Fitting a nanobody to a bacterial sulfurtransferase

A tryptophan sits in a short loop between helices, with acidic residues on either side. It belongs to our target, a sulfurtransferase from a Gammaproteobacteria bacterium, and the binder facing it is a 120-residue nanobody.

The target sequence is: MALQLDKNGYLNDLEDWDEDAARQLAQLESIQLTEEHWELIELVRRYHMEFDHVPAMRPLVKWVKKIAGPGKGNSIYLHKLFPVSPARQLARISGLPKPTKCL

The starting nanobody is: QVQLQESGGGLVQAGGSLRLSCAASGSTFSINWMGWYRQAPGKEREQVAGISVGGARRYADSVKGRFTISRDNDTVYLQMNSLKPEDTAVYYCAASERPRALSVGDIDYWGQGTQVTVSS

Predicted complex (target, then binder):
Amino acid sequence: MALQLDKNGYLNDLEDWDEDAARQLAQLESIQLTEEHWELIELVRRYHMEFDHVPAMRPLVKWVKKIAGPGKGNSIYLHKLFPVSPARQLARISGLPKPTKCL
Amino acid sequence: QVQLQESGGGLVQAGGSLRLSCAASGSTFSINWMGWYRQAPGKEREQVAGISVGGARRYADSVKGRFTISRDNDTVYLQMNSLKPEDTAVYYCAASERPRALSVGDIDYWGQGTQVTVSS
């Protein structure tokens, strides 16, 4: 399936996102998705569904800490899974809009 | 406890469409995944499609592009287009407390099943 991406590499239509789209977007980020990645994808999409925006790094860390605990809700863990920019990479891979504030 | 009630099955000619519905009731706050399995005579039950509460959708390769899963609160739908005789099976609604149900062992609740028959 060919993805329809904007100039920044984000999915044009959020309704086109599924697990296969997530894997293709992760491949563009040189990330092989594991169950640990999928956990964070679910959490950020849950955040977006609840608050109607995409979290920047600080709110993302707080959200993951609240739901999955301090062992995962920290910058070191998030950078381990998303090495370049966790809030940006996670949003892109999760089929969500580009975060409105810097990471 | 969670109860799952399917509807929408039936007989249809090849190339036709059907829409299955599954309404969940009871203690549904713990449900993080819903989906559809199917079982044809003489075959093992197989996952057809699933959707997490986060909206992550997954499809079997054999139905990609033809079937669409969607969710509205505690009800999931399976739109089945371009139906083929090999899609003939009993379709079961399934729900899991896990957000990713990868196999039958991950399923916590099953519906009674609804027959879909696709004739040539």

All structures and binding effects here are model predictions, so experiments might show something different. Residues are numbered sequentially along each chain, without an antibody numbering scheme.

That tryptophan is Trp17, and the nanobody meets it with CDR2, its second binding loop. CDR2 also reaches target Glu19, Glu42 and Arg45, while CDR3 extends to target Glu35 and Trp38. Each variant is made from the running best, initially the starting nanobody, and compared with it.

Does the S52N variant enhance binding to the target? No, it greatly reduces predicted binding. Binder Ser52, in CDR2, hydrogen-bonds to target Glu42. Asparagine can also donate a hydrogen bond, yet no reliable binding arrangement emerges, which suggests that the longer side chain fits poorly.

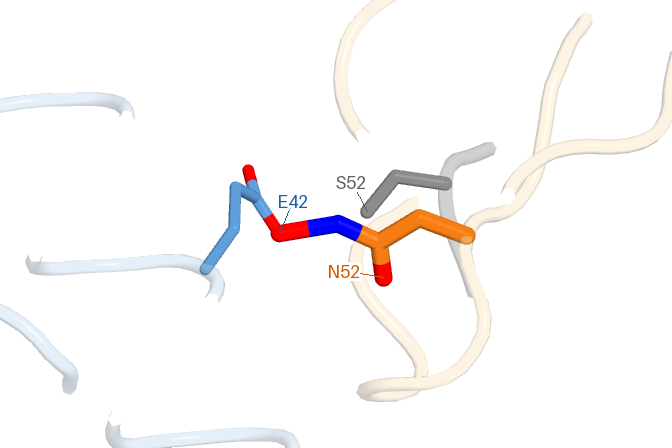
S52N beside target Glu42, with the old side chain in gray, the new one in orange and the target in blue. Throughout, dashed lines are the polar contacts of just the one model drawn; the description keeps to bonds found in a majority of the models.

Does binding survive G54P+R100K intact? No, it is predicted to weaken sharply. The binder's Gly54 backbone, in CDR2, hydrogen-bonds to target Glu42 and Arg45, while its Arg100, in CDR3, forms salt bridges with target Glu19 and Glu35. Proline lacks a backbone NH and lysine has less reach than arginine, so either could explain why the nanobody no longer docks convincingly.

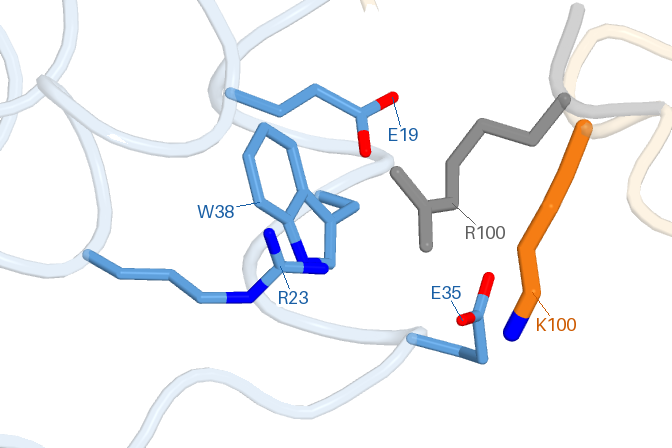
R100K laid onto the earlier pose, with target Glu19, Arg23, Glu35 and Trp38.

If we introduce R57K, should we expect the binder to improve? No, expect a decline. Binder Arg57, in CDR2, hydrogen-bonds to the backbone of target Glu15 and Trp17. Lysine keeps the charge but leaves the pose uncertain, so arginine's branched, donor-rich tip probably matters.

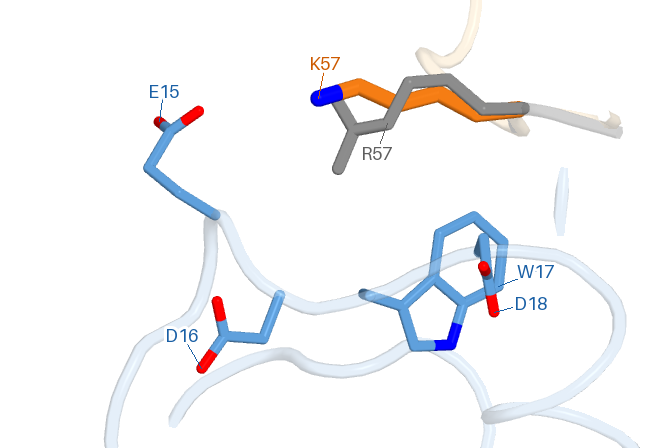
R57K with target Glu15, Asp16, Trp17 and Asp18.

Does A56E enhance binding? No, computed binding falls steeply. Binder Ala56, in CDR2, rests against target Trp17, and the variant has no dependable pose. A likely cause is the negative charge brought up against an aromatic ring and near target Glu19 and Glu42.

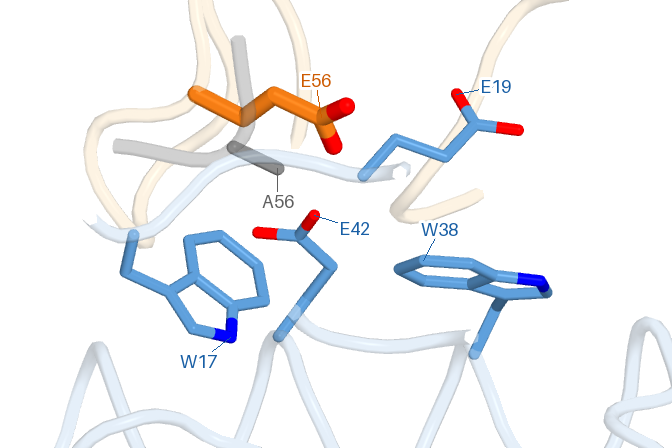
A56E with target Trp17, Glu19, Trp38 and Glu42.

Does binding survive A56M intact? Yes, and it is predicted to improve. Where alanine meets only target Trp17, methionine also lies against Glu19 and Trp38, apparently filling spare room with a flexible, nonpolar chain. Elsewhere, binder Asn32 gains a hydrogen bond to target Arg46, and binder Arg57 settles against target Asp18. This variant becomes the running best.

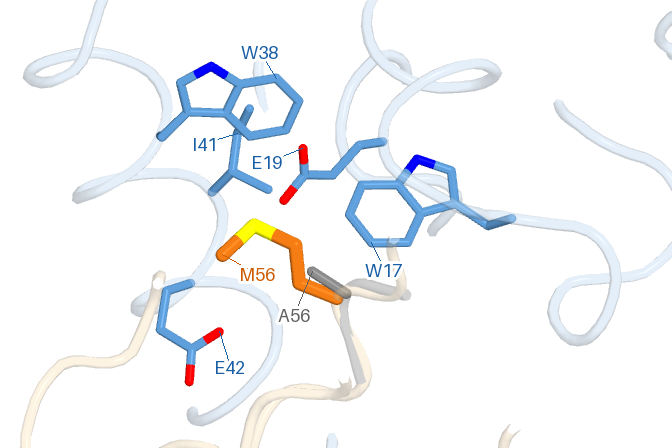
A56M with target Trp17, Glu19, Trp38, Ile41 and Glu42.

Should we expect N32D+G54D to improve the binder? No, expect a large decline. Binder Asn32, in CDR1, bonds to target Arg46, which might welcome an aspartate. An aspartate replacing binder Gly54, however, would sit by target Glu42 and could repel it. No trustworthy pose emerges, and the two effects cannot be separated.

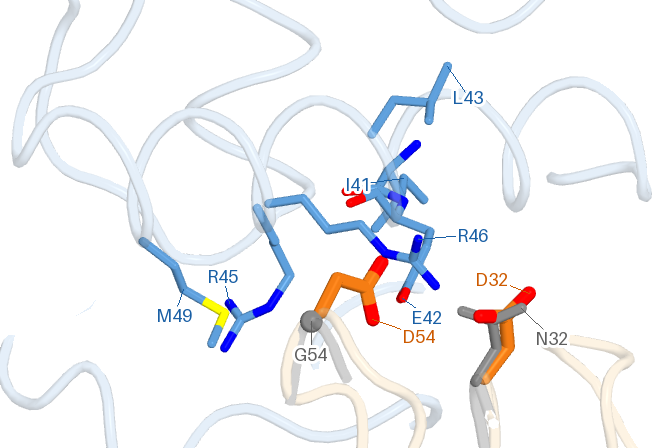
N32D+G54D laid onto the earlier pose, with target residues including Glu42, Arg45 and Arg46.

Does the S52R+M56H variant strengthen binding? No, predicted binding is far weaker, and the nanobody's placement is uncertain. A bulky arginine replaces the serine bonded to target Glu42, and a polar ring replaces the methionine against target Trp17 and Trp38. Crowding or poorer packing may outweigh any new charge attraction.

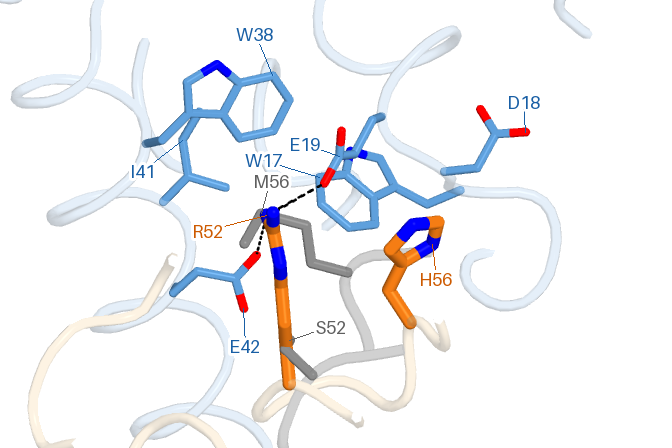
S52R+M56H with target residues including Trp17, Trp38 and Glu42.

Does binding come through L102D intact? No, modelled binding weakens greatly. Binder Leu102, in CDR3, only grazes target Glu35, yet aspartate here leaves no convincing pose. The mutation puts an acid near another acid, but so faint a contact hardly explains the size of the loss.

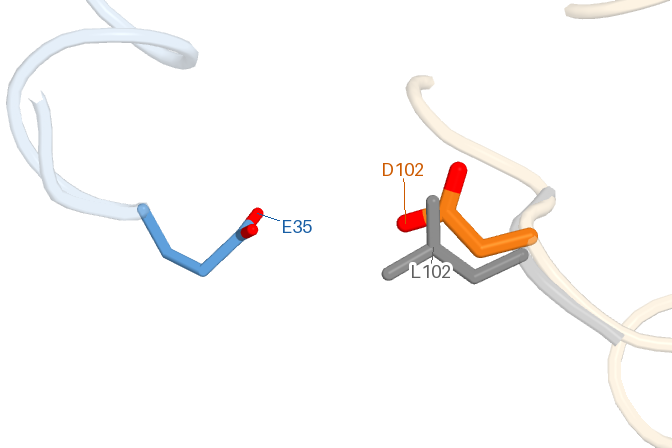
L102D laid onto the earlier pose, with target Glu35.

If we introduce L102P, should the binder improve? No, expect a steep decline. Proline gives up leucine's light touch on target Glu35, and the nanobody shifts. Over in CDR2, Arg57 loses its hydrogen bonds to the backbone of target Trp17 and Glu19, along with its packing against Asp18. Proline may reshape CDR3 enough to disturb how the whole nanobody sits.

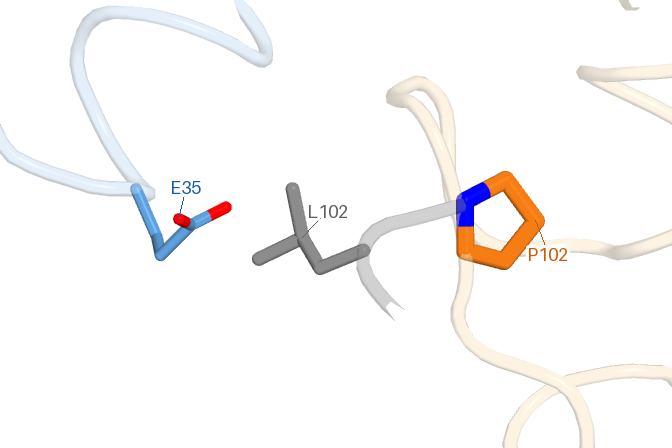
L102P with target Glu35.

Does R57S+R100W enhance binding? No, it is predicted to reduce binding severely. Serine is probably too short to make binder Arg57's bonds to the backbone of target Glu15 and Trp17. Tryptophan might stack on target Trp38, but it has no charge to replace binder Arg100's salt bridges with Glu19 and Glu35. With both arginines gone, the nanobody finds no reliable position.

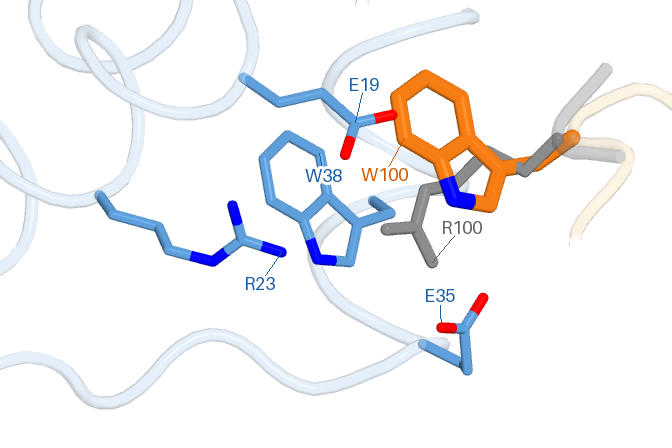
R100W laid onto the earlier pose, with target Glu19, Arg23, Glu35 and Trp38.

Does binding survive N32K+Y59R intact? Yes, and predicted binding improves. Binder Tyr59, in CDR2, only brushes target Asp18, whereas arginine forms a salt bridge with it. Binder Lys32 has no lasting contact, so the hydrogen bond to target Arg46 goes, and binder Arg57 stops resting on Asp18. The new charge pair plausibly outweighs those losses, though neither mutation is tested alone. Both join A56M in the running best.

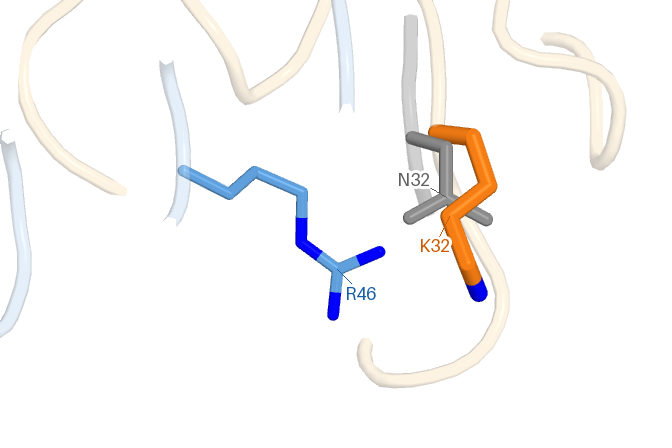
N32K with target Arg46.

If we introduce G55P+L102V, should we expect an improvement? No, expect a large decline, with the pose left in doubt. Binder Gly55, in CDR2, only skims target Trp17 and Arg45, and binder Leu102 is similarly marginal at target Glu35, so lost contacts explain little. Glycine allows backbone turns that proline cannot make, and a distorted CDR2 is one possibility, though the valine may also contribute.

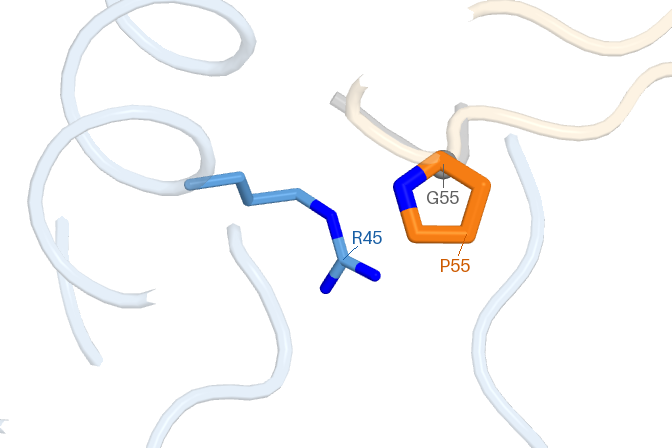
G55P with target Arg45.

Does the G54N+P99R variant enhance binding? No, computed binding drops a long way. Binder Asn54 hydrogen-bonds to target Glu42 and lies against Arg46, and in CDR3, Arg99 turns proline's packing against Glu42 into a salt bridge. In exchange, position 54 loses its backbone bond to target Arg45, which binder Gly55 picks up, and binder Ser52 lets go of Glu42. The new side chains may disrupt a better-fitting network around that glutamate, but the contacts alone do not account for so large a fall.

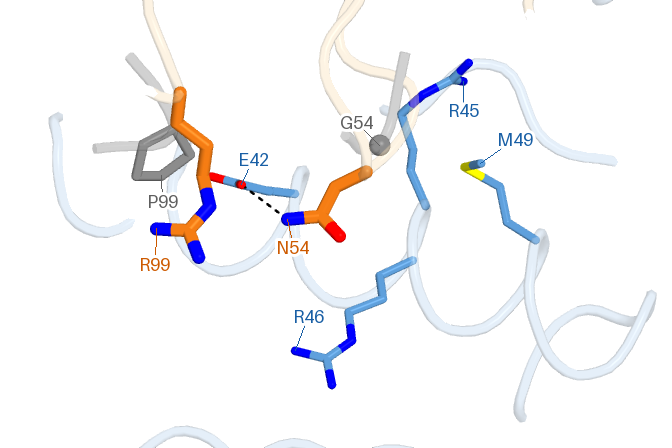
G54N+P99R with target Glu42, Arg45, Arg46 and Met49.

Does binding come through R58S+L102R intact? No, it is predicted to weaken. Binder Arg58, in CDR2, lies along target Glu19 and forms a salt bridge with it, while serine scarcely reaches that residue. Binder Arg102 gains a salt bridge with target Glu35. The two bridges seem unequal in value, perhaps because the original one comes with close packing as well.

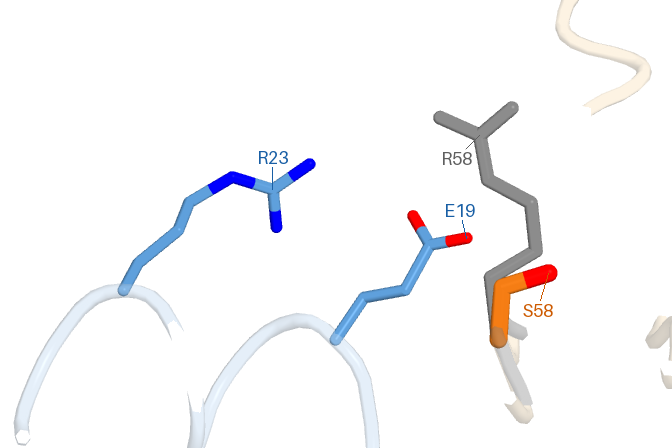
R58S with target Glu19 and Arg23.

If we introduce M56I+L102D, should the binder improve? Yes, an improvement is expected. Binder Ile56 keeps methionine's contacts with target Trp17, Glu19 and Trp38 and adds Ile41 and Glu42. Binder Gly55 gains a backbone hydrogen bond to target Arg45, although binder Pro99 no longer rests on Glu42. Binder Asp102 holds no stable contact, and it was harmful on its own in an earlier design, so a snugger fit of the branched isoleucine is the likelier explanation, though no variant isolates it. Both mutations enter the running best, alongside N32K and Y59R.

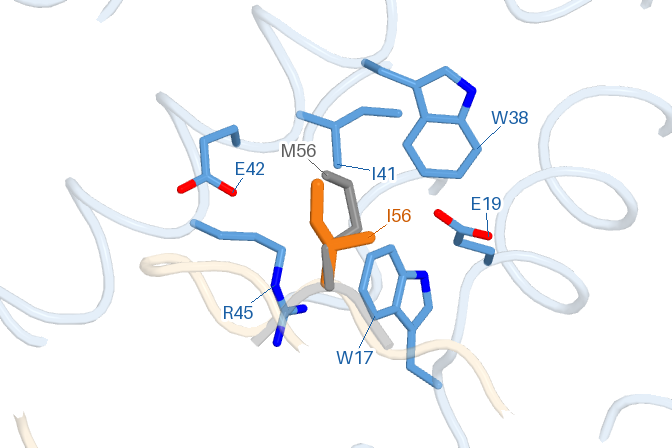
M56I with target Trp17, Glu19, Trp38, Ile41, Glu42 and Arg45.

Does G54S enhance binding? No, it sharply reduces modelled binding. Binder Ser54 keeps the backbone bond to target Arg45 and presses against Glu42, bonding to it through the side chain where glycine uses its backbone. Every variant that replaces this glycine fares badly, which suggests that the loop needs its backbone freedom or its lack of bulk to sit against the target helix.

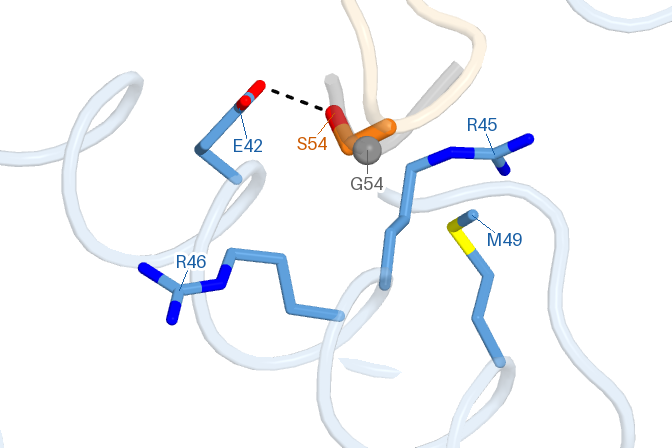
G54S with target Glu42, Arg45, Arg46 and Met49.

Does binding survive R58K+R100H intact? No, predicted binding weakens greatly. Binder Lys58 still lies against target Glu19 but forms no salt bridge. Binder His100 stays on target Trp38 and hydrogen-bonds to Glu19, yet loses arginine's salt bridges to both Glu19 and Glu35. Leaving these acids without their charged partners is the probable cost.

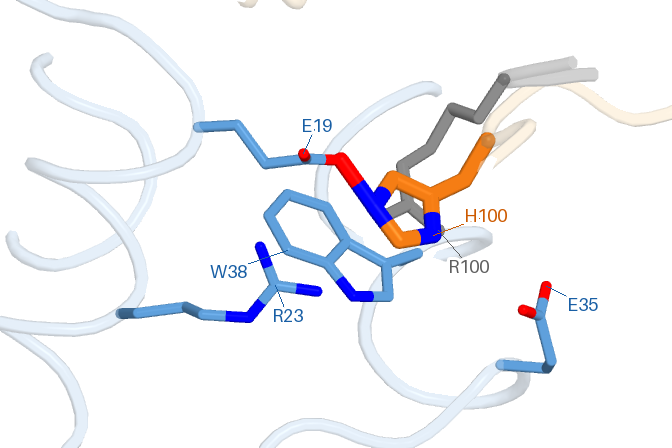
R100H with target Glu19, Arg23, Glu35 and Trp38.

Should we expect R100K alone to improve the binder? No, expect a steep decline. Lysine keeps the salt bridge to target Glu19 and the contact with Trp38, but the bridge to Glu35 disappears, as does binder Gly55's bond to target Arg45. Arginine's broad tip can apparently span two glutamates where lysine's single amino group serves only one.

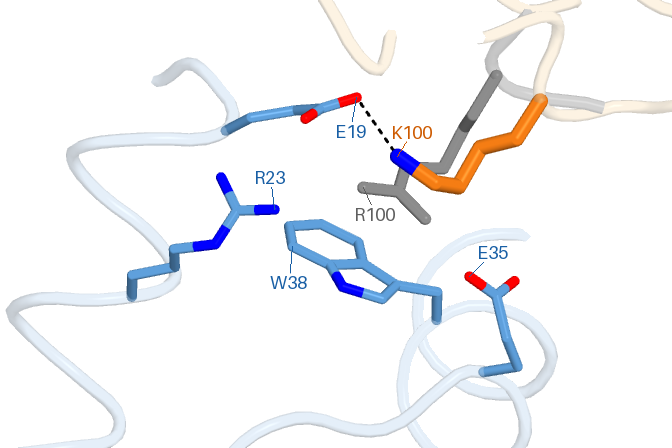
R100K with target Glu19, Arg23, Glu35 and Trp38.

The best design overall is therefore N32K+A56I+Y59R+L102D, written relative to the starting nanobody. It is predicted to bind far better than the start, and its interface is modelled with confidence.

Its sequence is: QVQLQESGGGLVQAGGSLRLSCAASGSTFSIKWMGWYRQAPGKEREQVAGISVGGIRRRADSVKGRFTISRDNDTVYLQMNSLKPEDTAVYYCAASERPRADSVGDIDYWGQGTQVTVSS

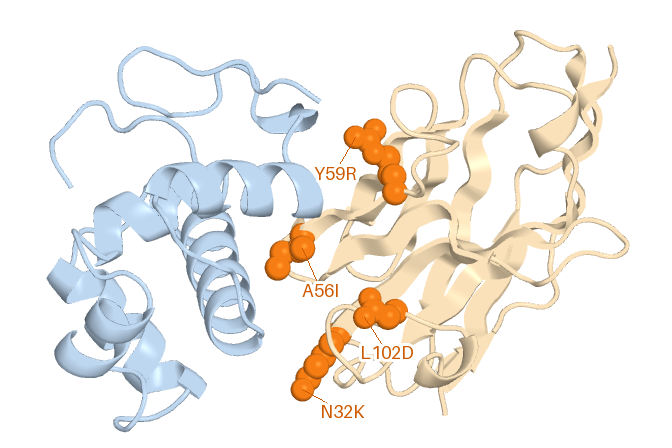
The whole final complex, with the target in pale blue, the binder in pale orange and the side chains that differ from the start as orange spheres.

So what does this target want from a binder? The predictions favor an interface carried by CDR2, with a sizeable nonpolar side chain at binder position 56 against target Trp17, Trp38 and Ile41. Methionine does better there than alanine, and the best design uses isoleucine. Around it they favor arginines: at binder position 57 for the target backbone from Leu14 to Trp17, at 58 for target Glu19, at 100 to span Glu19 and Glu35, and probably at 59 for Asp18. Facing target Glu42 and Arg45, they favor keeping the binder small, with Ser52, Gly54 and Gly55.

The predictions argue against an acid at binder position 56, extra bulk at 52 or 54, the prolines tried in these loops, and lysine as a stand-in for arginine at 57 or 100. They also suggest caution at position 102, where changes can be costly despite little contact with the target. Positive charge alone seems insufficient on this acidic surface: the favored side chains also have the shape to reach their partners without disturbing the hydrogen bonds around them.